# An antibody interface with PqqD, mutation by mutation

The target is coenzyme PQQ synthesis protein D (PqqD) from Bacillota.

Target sequence: MKIKEGYLVREIADCYIVVPVGERVIEFKGIMTLNDTGNFIWRCLTEDISYNQLLTSILDEYEIDEVTAKADLDDFIQSARESGVLEE

Starting antibody Fv, numbered sequentially along each chain: VH: QVQLKESGPGLVAPSQSLSITCTVSGFSLTDYVANWVRQPPEKGLEWLGMILYKEYPAYNSALKSRLSITKDNSKSQVFLKMNSLQTDDTARYYCAMLGRYDIREYWGQGTLVTVSA VL: NIMMTQSPSSLAVSAGEKVTMSCKSSQSVLLSQIDLNYLAWYQQKPGQSPKLLIYWASFRLSGVPDRFTGSGSGTDFTLTINSVQTEDLAVYYCHQFLVHHTFGGGTKLEIK

The predicted pose of the binder on its target:
């Protein structure tokens, strides 16, 4: 899975916002905001990566347990699907 | 240290093609959206097009049929090609890099292209 | 295509004066899904490349003096310089990037 091209991230008022550009402006389905963990996951999804590789990257970056990391990752994936930014 | 340098032909005859190279150092092209902008002498700015890190180009609709924007991430280079040049294509041509993950923006000094019979 | 109209085309003021310049778009540049205006302001000093001053109509970039203020939404936008300095001599461009990219014709600011 990876993030589709044509989406940028901008820090606005101490949060990260996913911003469509070009033709993505027409197809963008809704707001997606990112916390620090979400911004990290977003950057990992620049290239195609498997769920388990991505989970490993989260666990290597943060001092959190696997249950919490899976929950955070699943929430991100759900939001990315709903916004139409994810390519599986 | 970030640097952008446009390199172009200087003088081009009408009906010929223009090729400009933007060479970048100090950052990875995969972290930026490359844009091309031109400015005719003593006139305003005109956006030509952009390309994302993986080849997602978008073009100015009025110029789309004459434009091609490509890049080579391994060489840290972005390319502009424009066909069928006329004298009103005389301008300073800029490359500009917009951050994918932050609001950083870098512009080259631009290269002057003169289209003259 | 979204057309951008800037006014005035030029103006001259004394240092310390307040300057206001207008940018109008032919269509709304507000993306309602994220409530952001795809509108930026650029400064171009003589012999230099353009520099981004204001993003999202009103967000001032780090390092830009607080005398620069962007405002407006939808189709009507304003750049204000509250106390003009001699180094503010430049052409100011508005720029929409919602549907393709379009620059306004520019407002040339001169210092008397």
């Amino acid at each position: 899975m990876k993030i589709k091209e044509g989406y940028l991230v901008r820090e606005i008022a101490d949060c990260y916002i996913v911003v469509p550009v070009g033709e993505r402006v027409i197809e963008f389905k809704g707001i997606m905001t990112l916390n620090d963990t979400g911004n990290f996951i977003w950057r990992c999804l620049t290239e195609d990566i498997s769920y388990n590789q991505l989970l490993t990257s989260i666990l290597d970056e943060y001092e959190i347990d696997e249950v919490t990391a899976k929950a955070d990752l699943d929430d991100f994936i759900q939001s990315a699907r709903e916004s139409g930014v994810l390519e599986e | 240290q970030v640097q952008l340098k446009e390199s172009g032909p200087g003088l081009v005859a009408p009906s010929q093609s223009l090729s400009i190279t933007c060479t970048v150092s100090g950052f990875s092209l995969t972290d930026y959206v490359a844009n091309w902008v031109r400015q005719p002498p003593e006139k305003g700015l005109e956006w030509l097009g952009m390309i994302l890190y993986k080849e997602y180009p978008a073009y100015n609709s009025a110029l789309k049929s004459r434009l091609s924007i490509t890049k080579d991430n391994s060489k840290s280079q972005v390319f502009l090609k424009m066909n069928s040049l006329q004298t009103d294509d005389t301008a300073r041509y800029y490359c500009a890099m917009l951050g994918r993950y932050d609001i950083r923006e870098y512009w080259g000094q631009g290269t002057l292209v003169t289209v003259s019979a | 295509n979204i057309m951008m109209t800037q006014s005035p085309s030029s103006l001259a003021v004394s240092a310390g004066e307040k300057v206001t310049m207008s940018c109008k778009s032919s269509q709304s540049v507000l993306l309602s899904q994220i409530d952001l205006n795809y509108l930026a302001w650029y400064q171009q000093k003589p012999g230099q490349s353009p520099k981004l001053l204001i993003y999202w109509a009103s967000f001032r970039l780090s390092g830009v003096p607080d005398r620069f203020t962007g405002s407006g939404s939808g189709t009507d936008f304003t750049l204000t310089i509250n106390s003009v300095q001699t180094e503010d001599l430049a052409v100011y461009y508005c720029h929409q990037f919602l549907v393709h990219h379009t620059f306004g014709g520019g407002t040339k600011l001169e210092i008397k």

All structures and binding changes here are computed predictions, not laboratory measurements.

## The heavy-chain loops and CDR-L1

Each mutant is built on the template, the best design so far. The first carries heavy-chain L52T, replacing a CDR-H2 leucine that rests against target E5. The mutation is predicted to be harmful, and leucine stays. The mutant has no reliable pose, so one can only suspect that the shorter, more polar threonine covers this surface less well.

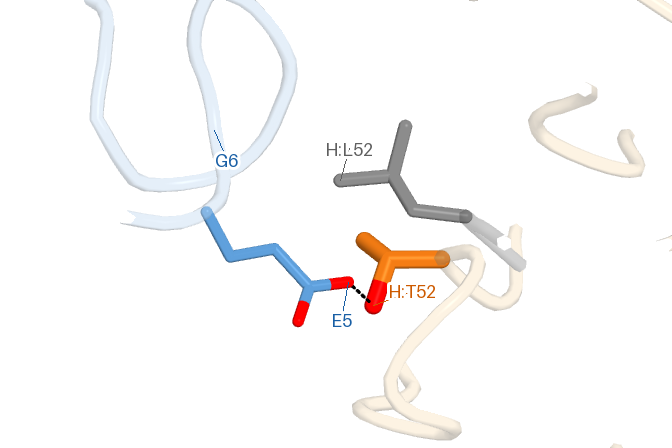
Heavy-chain L52T near target E5 and G6, with the old side chain in gray, the new one in orange and target residues in blue. Each close-up shows one of several predicted models, with close polar atoms joined by dashes; only those that persist from model to model count as bonds in the text.

Light-chain L31G removes a CDR-L1 side chain that lies against target P20 and V25. This is predicted to be very harmful and is dropped. The antibody cannot be placed with confidence. Glycine probably gives up a useful hydrophobic contact, and it may also loosen the loop.

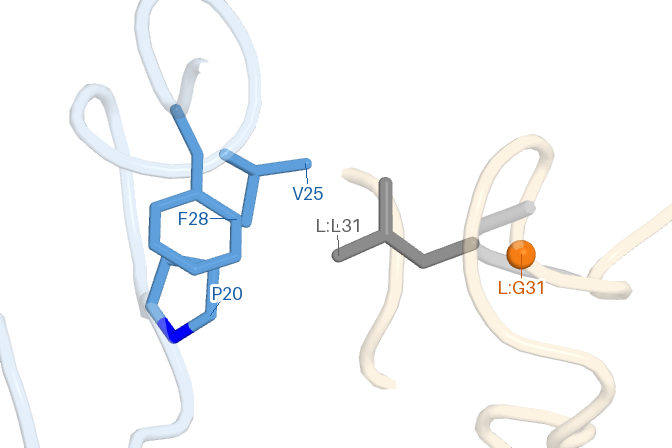
Light-chain L31G, laid onto the template's pose, beside target P20, V25 and F28.

In CDR-H3, heavy-chain G99A comes with heavy-chain Y101W. The glycine backbone hydrogen-bonds to target R10, while the tyrosine touches target W42 and R43 and hydrogen-bonds to T46. The pair is predicted to be harmful, leaving the template unchanged. No dependable pose emerges. Both residues grow, so crowding is plausible, but neither can be blamed individually.

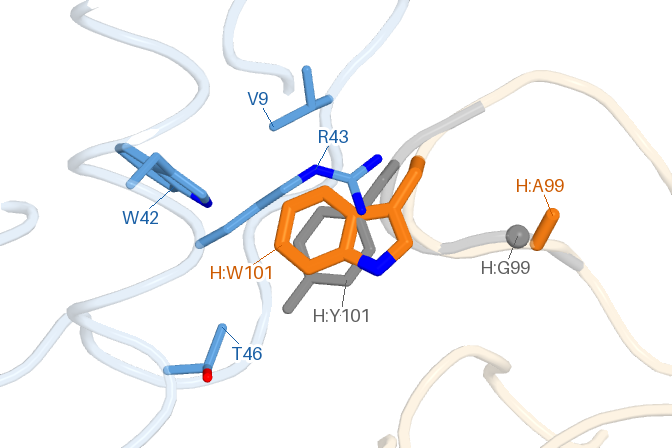
Heavy-chain G99A and Y101W with target V9, W42, R43 and T46.

The next mutant combines heavy-chain Y53R in CDR-H2 with light-chain L98G in CDR-L3. The tyrosine sits against target E5 and T46 and hydrogen-bonds to the latter's backbone; the leucine touches target V25. Predicted to be harmful, the combination is set aside. Its contacts are uncertain, though losing either the ring or the leucine's nonpolar surface could account for the result.

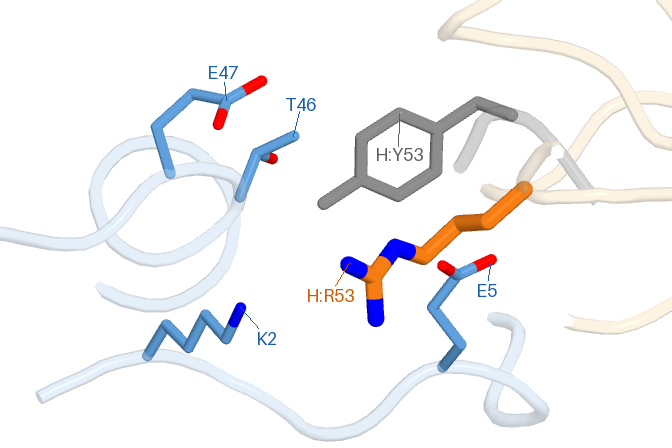
Heavy-chain Y53R, laid onto the template's pose, near target K2, E5, T46 and E47.

Heavy-chain L52F and R100I change CDR-H2 and CDR-H3 together. The leucine touches target E5, and the arginine lies on target L8 while making a backbone-to-backbone hydrogen bond with V9. This mutant is predicted to be very helpful, and it becomes the template.

The phenylalanine reaches across target E5, G6, Y7, L8 and V21. The isoleucine keeps the arginine's contacts and adds a hydrogen bond from its backbone to target R10. Nearby, the backbone of heavy-chain E55 bonds to target E5, and heavy-chain Y101 trades its contacts with target W42 and T46 for one with V9. The ring probably fills space that leucine leaves open, while isoleucine may suit target L8 without bringing a positive charge near R10. Their contributions cannot be separated.

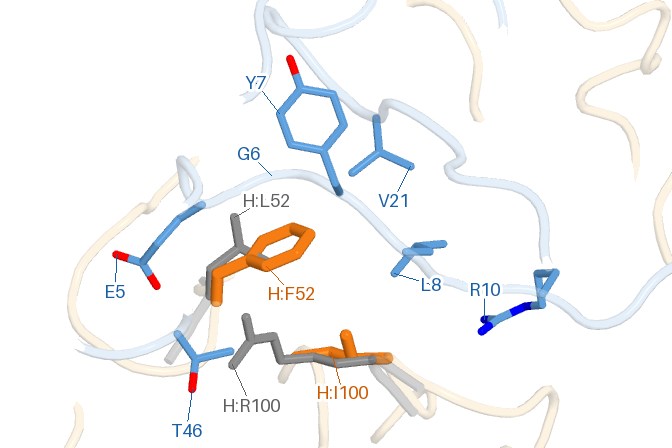
Heavy-chain L52F and R100I with target E5, G6, Y7, L8, R10 and V21.

## CDR-H3 along the target's L8–R10 strand

Heavy-chain I100Y replaces the new isoleucine, which rests on target L8 and bonds through its backbone to V9 and R10. The change is predicted to be very harmful, so isoleucine remains. Tyrosine preserves those contacts, but heavy-chain F52 loses target Y7 and L8. The larger residue may disturb the phenylalanine, since both positions share target L8 in the template.

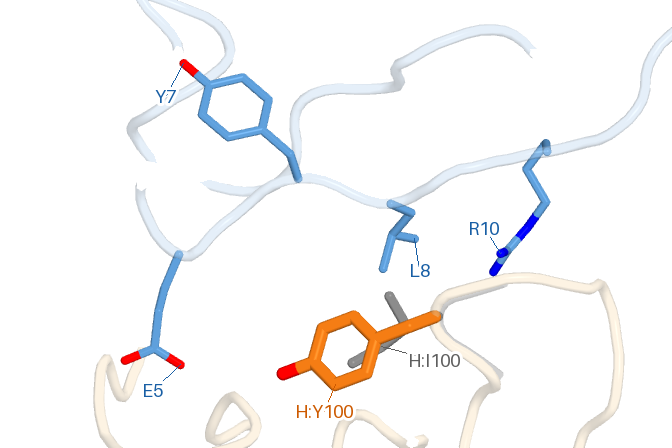
Heavy-chain I100Y with target E5, Y7, L8 and R10.

Heavy-chain D102E lengthens an acidic residue whose backbone hydrogen-bonds to target R10. It is predicted to be harmless but brings no gain, and aspartate is retained. Glutamate only grazes target V9 and R10, suggesting that the exact length of this acid matters little.

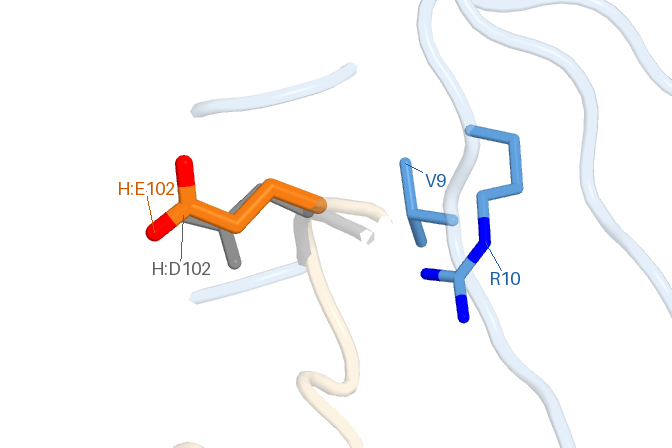
Heavy-chain D102E beside target V9 and R10.

Heavy-chain D102I is paired with light-chain I34D in CDR-L1. The original aspartate makes its backbone bond to target R10, and the original isoleucine nestles against target V19 and I31. Together the mutations are predicted to be very harmful, and neither is kept. There is no trustworthy pose to inspect. Putting a carboxylate against hydrophobic residues is a likely cost, although losing the heavy-chain charge could also matter.

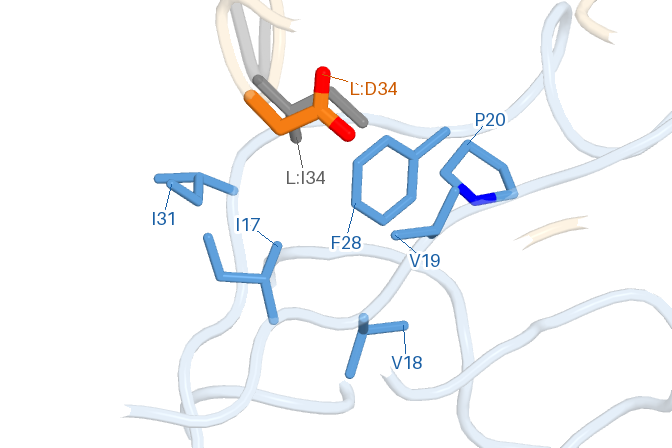
Light-chain I34D, laid onto the template's pose, among target I17, V18, V19, P20, F28 and I31.

## CDR-L2 beside target I12

Light-chain F59G removes a CDR-L2 ring that touches target I12 in the current template. The mutation is predicted to be helpful and is carried forward. Glycine makes no consistent contact with the target, so the contacts do not explain the gain. Relief of crowding or a freer backbone is possible.

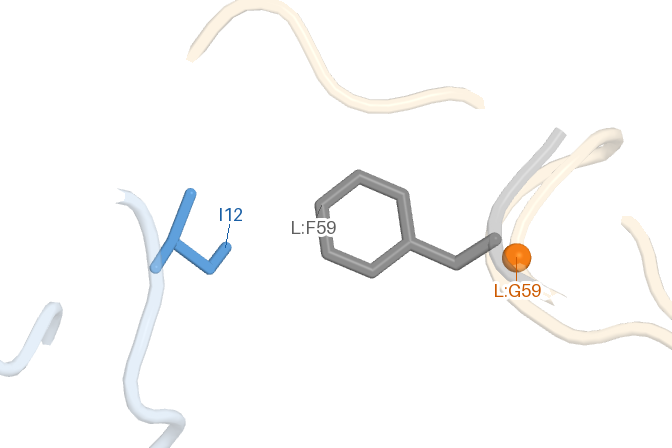
Light-chain F59G beside target I12.

## CDR-H2, CDR-H3 and their light-chain partners

Heavy-chain F52Q and Y53G replace neighboring CDR-H2 rings. The phenylalanine spans target E5 through L8 and V21; the tyrosine touches target E5 and T46 and bonds to E5 through its backbone. This mutant is predicted to be very harmful and is discarded. Glutamine touches target G6 and hydrogen-bonds to the backbone of Y7, while glycine scarcely reaches E5. Heavy-chain K54 also loses its salt bridge to target E47. The new hydrogen bond apparently cannot replace so much aromatic packing.

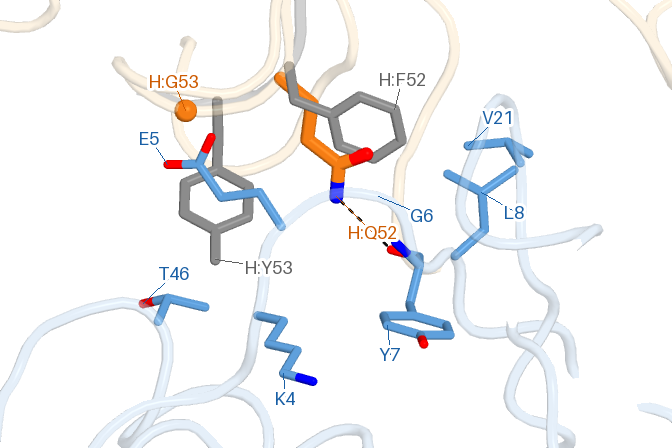
Heavy-chain F52Q and Y53G with target E5, G6, Y7, L8, V21 and T46.

Next come heavy-chain K54Y and light-chain I34T. The lysine forms the salt bridge with target E47 and a backbone hydrogen bond to E5, and the isoleucine contacts target V19, F28 and I31. The pair is predicted to be very harmful; the template stands.

Tyrosine keeps the backbone bond and both touches and hydrogen-bonds to target E47, whereas threonine merely brushes target P20 and F28. Elsewhere, heavy-chain I103 and light-chain Y55 meet target R10, and light-chain Q33 settles against target F28. These additions seem not to offset the lost charge pair, the lost hydrophobic packing, or both.

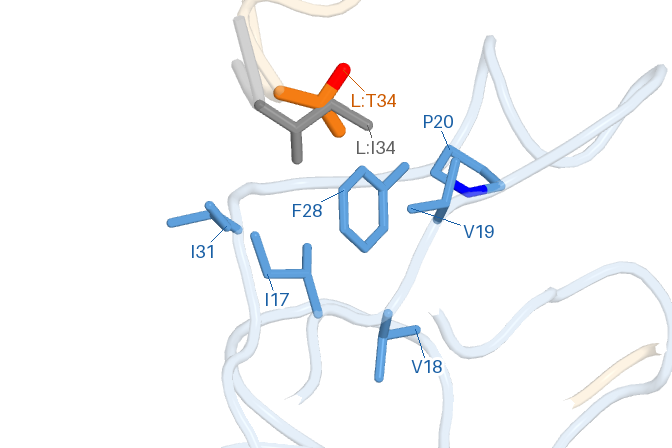
Light-chain I34T among target I17, V18, V19, P20, F28 and I31.

Heavy-chain D102E returns, now on the template containing light-chain G59, where the aspartate backbone still bonds to target R10. The swap is predicted to be harmless, with essentially no change, and is not adopted. Glutamate makes only glancing contact with target V9 and R10, while heavy-chain I103 comes to rest on R10. Either acid appears acceptable here.

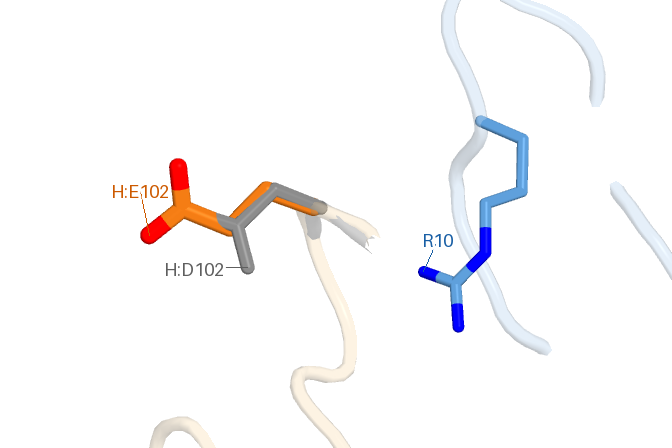
Heavy-chain D102E beside target R10.

Heavy-chain Y101W and light-chain L36W put tryptophans into CDR-H3 and CDR-L1. The tyrosine touches target V9 and R43, and the leucine touches target I12. The prediction is that the pair is harmful, so both are left out. Heavy-chain W101 adds contacts with target W42 and T46, and light-chain W36 adds target I17, but light-chain I34 loses target V19. The extra bulk may shift an existing fit, though which tryptophan is responsible is unclear.

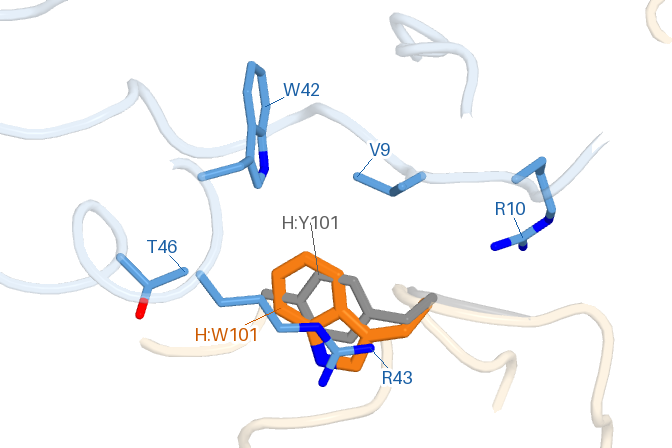
Heavy-chain Y101W with target V9, R10, W42, R43 and T46.

Heavy-chain Y53K exchanges the ring lying against target E5 and T46 for a flexible, positive side chain. It is predicted to be very harmful, and tyrosine stays. Lysine keeps the backbone bond to target E5, hydrogen-bonds to T46 and forms a salt bridge with E47; heavy-chain I103 also meets target R10. However, heavy-chain K54 now sits near the likewise positive target K2, and heavy-chain F52 loses target Y7. The tyrosine ring probably seats this loop in a way that the new polar contacts cannot.

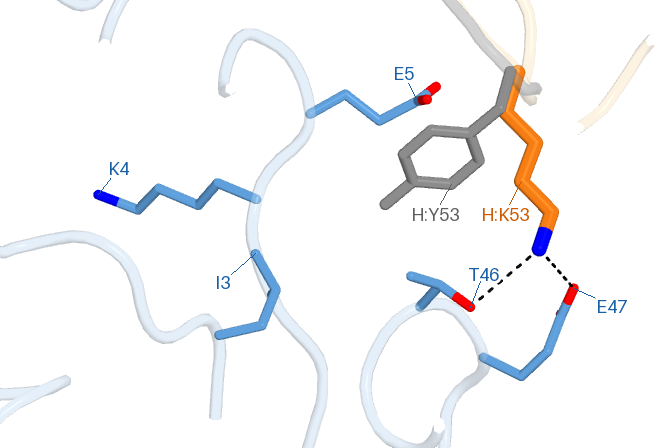
Heavy-chain Y53K with target I3, K4, E5, T46 and E47.

## CDR-L1 and the flanks of CDR-H2

Light-chain Q33W replaces a CDR-L1 glutamine that hydrogen-bonds to the backbone of target F28. This mutation is predicted to be very harmful and is not retained. Tryptophan spreads over target P20, F28, G30 and I31, but the hydrogen bond disappears and light-chain I34 loses target V19. A modest polar side chain seems to suit this spot better than a large ring that may displace its neighbor.

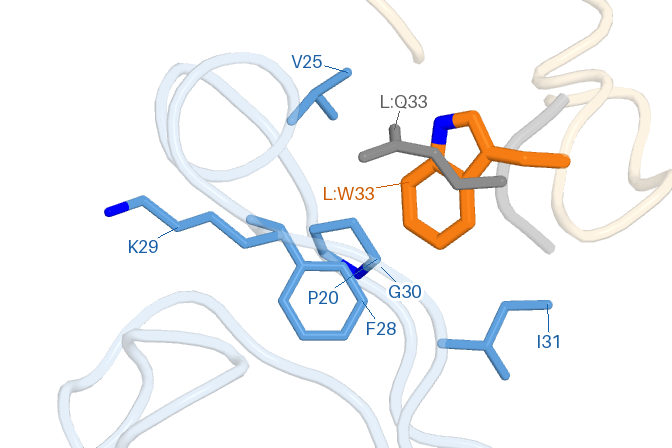
Light-chain Q33W with target P20, V25, F28, K29, G30 and I31.

Heavy-chain K54D accompanies light-chain Y38A in CDR-L1. The lysine pairs with target E47 and bonds through its backbone to E5; the tyrosine rests on target V19 and hydrogen-bonds to the backbone of P20. Predicted to be very harmful, this mutant goes no further. Its pose is too uncertain to read. Aspartate could repel target E47, and alanine could leave target V19 uncovered.

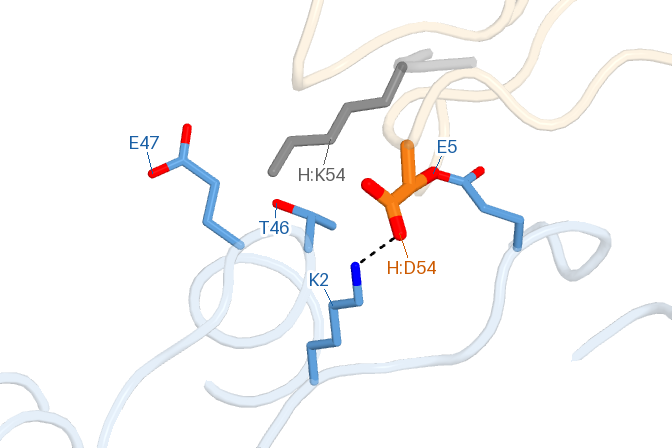
Heavy-chain K54D near target K2, E5, T46 and E47.

Heavy-chain A58D is combined with light-chain Y38F. The CDR-H2 alanine has no stable target contact, while the tyrosine engages target V19 and the P20 backbone. The pair is predicted to be harmless, about level with the template, which is kept. Aspartate just skims target G22, and phenylalanine holds target V19 without the hydrogen bond. Heavy-chain Y56 gains hydrogen bonds to the backbones of target V21, E23 and R24. The light-chain tyrosine's hydroxyl may be dispensable, or these new bonds may mask its loss.

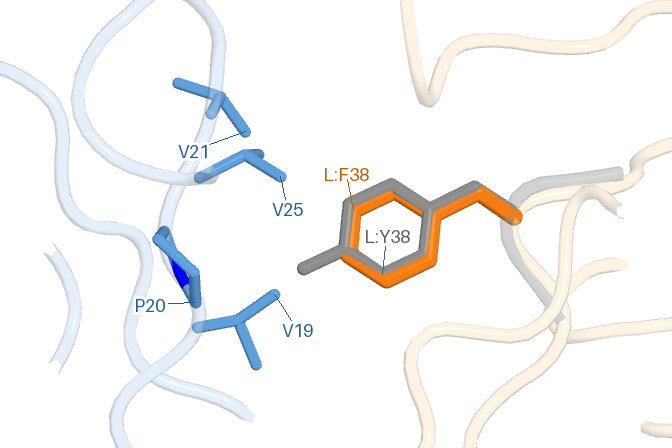
Light-chain Y38F with target V19, P20, V21 and V25.

## The whole interface

The best design carries heavy-chain L52F and R100I and light-chain F59G. Together they are predicted to be very helpful relative to the starting antibody, although the modelled interface is only moderately confident.

Final design: VH: QVQLKESGPGLVAPSQSLSITCTVSGFSLTDYVANWVRQPPEKGLEWLGMIFYKEYPAYNSALKSRLSITKDNSKSQVFLKMNSLQTDDTARYYCAMLGIYDIREYWGQGTLVTVSA VL: NIMMTQSPSSLAVSAGEKVTMSCKSSQSVLLSQIDLNYLAWYQQKPGQSPKLLIYWASGRLSGVPDRFTGSGSGTDFTLTINSVQTEDLAVYYCHQFLVHHTFGGGTKLEIK

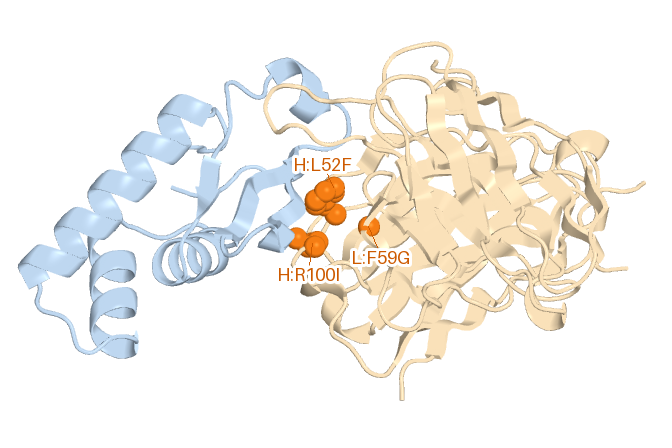
The final complex, with the target in pale blue, the antibody in pale orange and side chains that differ from the start as orange spheres.

On the heavy-chain side, the predictions favor aromatic rings at positions 52 and 53, covering target E5 through L8, V21 and T46. Heavy-chain position 100 suits isoleucine against target L8, with CDR-H3 backbone bonds to target V9 and R10. Heavy-chain position 102 accepts either acid. Lysine at heavy-chain position 54, facing target E47, and tyrosine at heavy-chain position 101 look worth keeping, though that evidence comes from paired mutations.

On the light-chain side, they favor leucine at position 31 against target P20, a hydrogen-bonding glutamine at position 33 beside target F28, and glycine over phenylalanine at position 59. Paired mutations also suggest keeping a hydrophobic residue at light-chain position 34 and a ring at 38, both against target V19.

The predictions argue against replacing the main packing residues with small, polar or charged ones, and against extra bulk at heavy-chain position 100 or light-chain position 33. On this target, a side chain that gains contacts can still lower predicted binding when heavy-chain F52 or light-chain I34 loses part of its fit.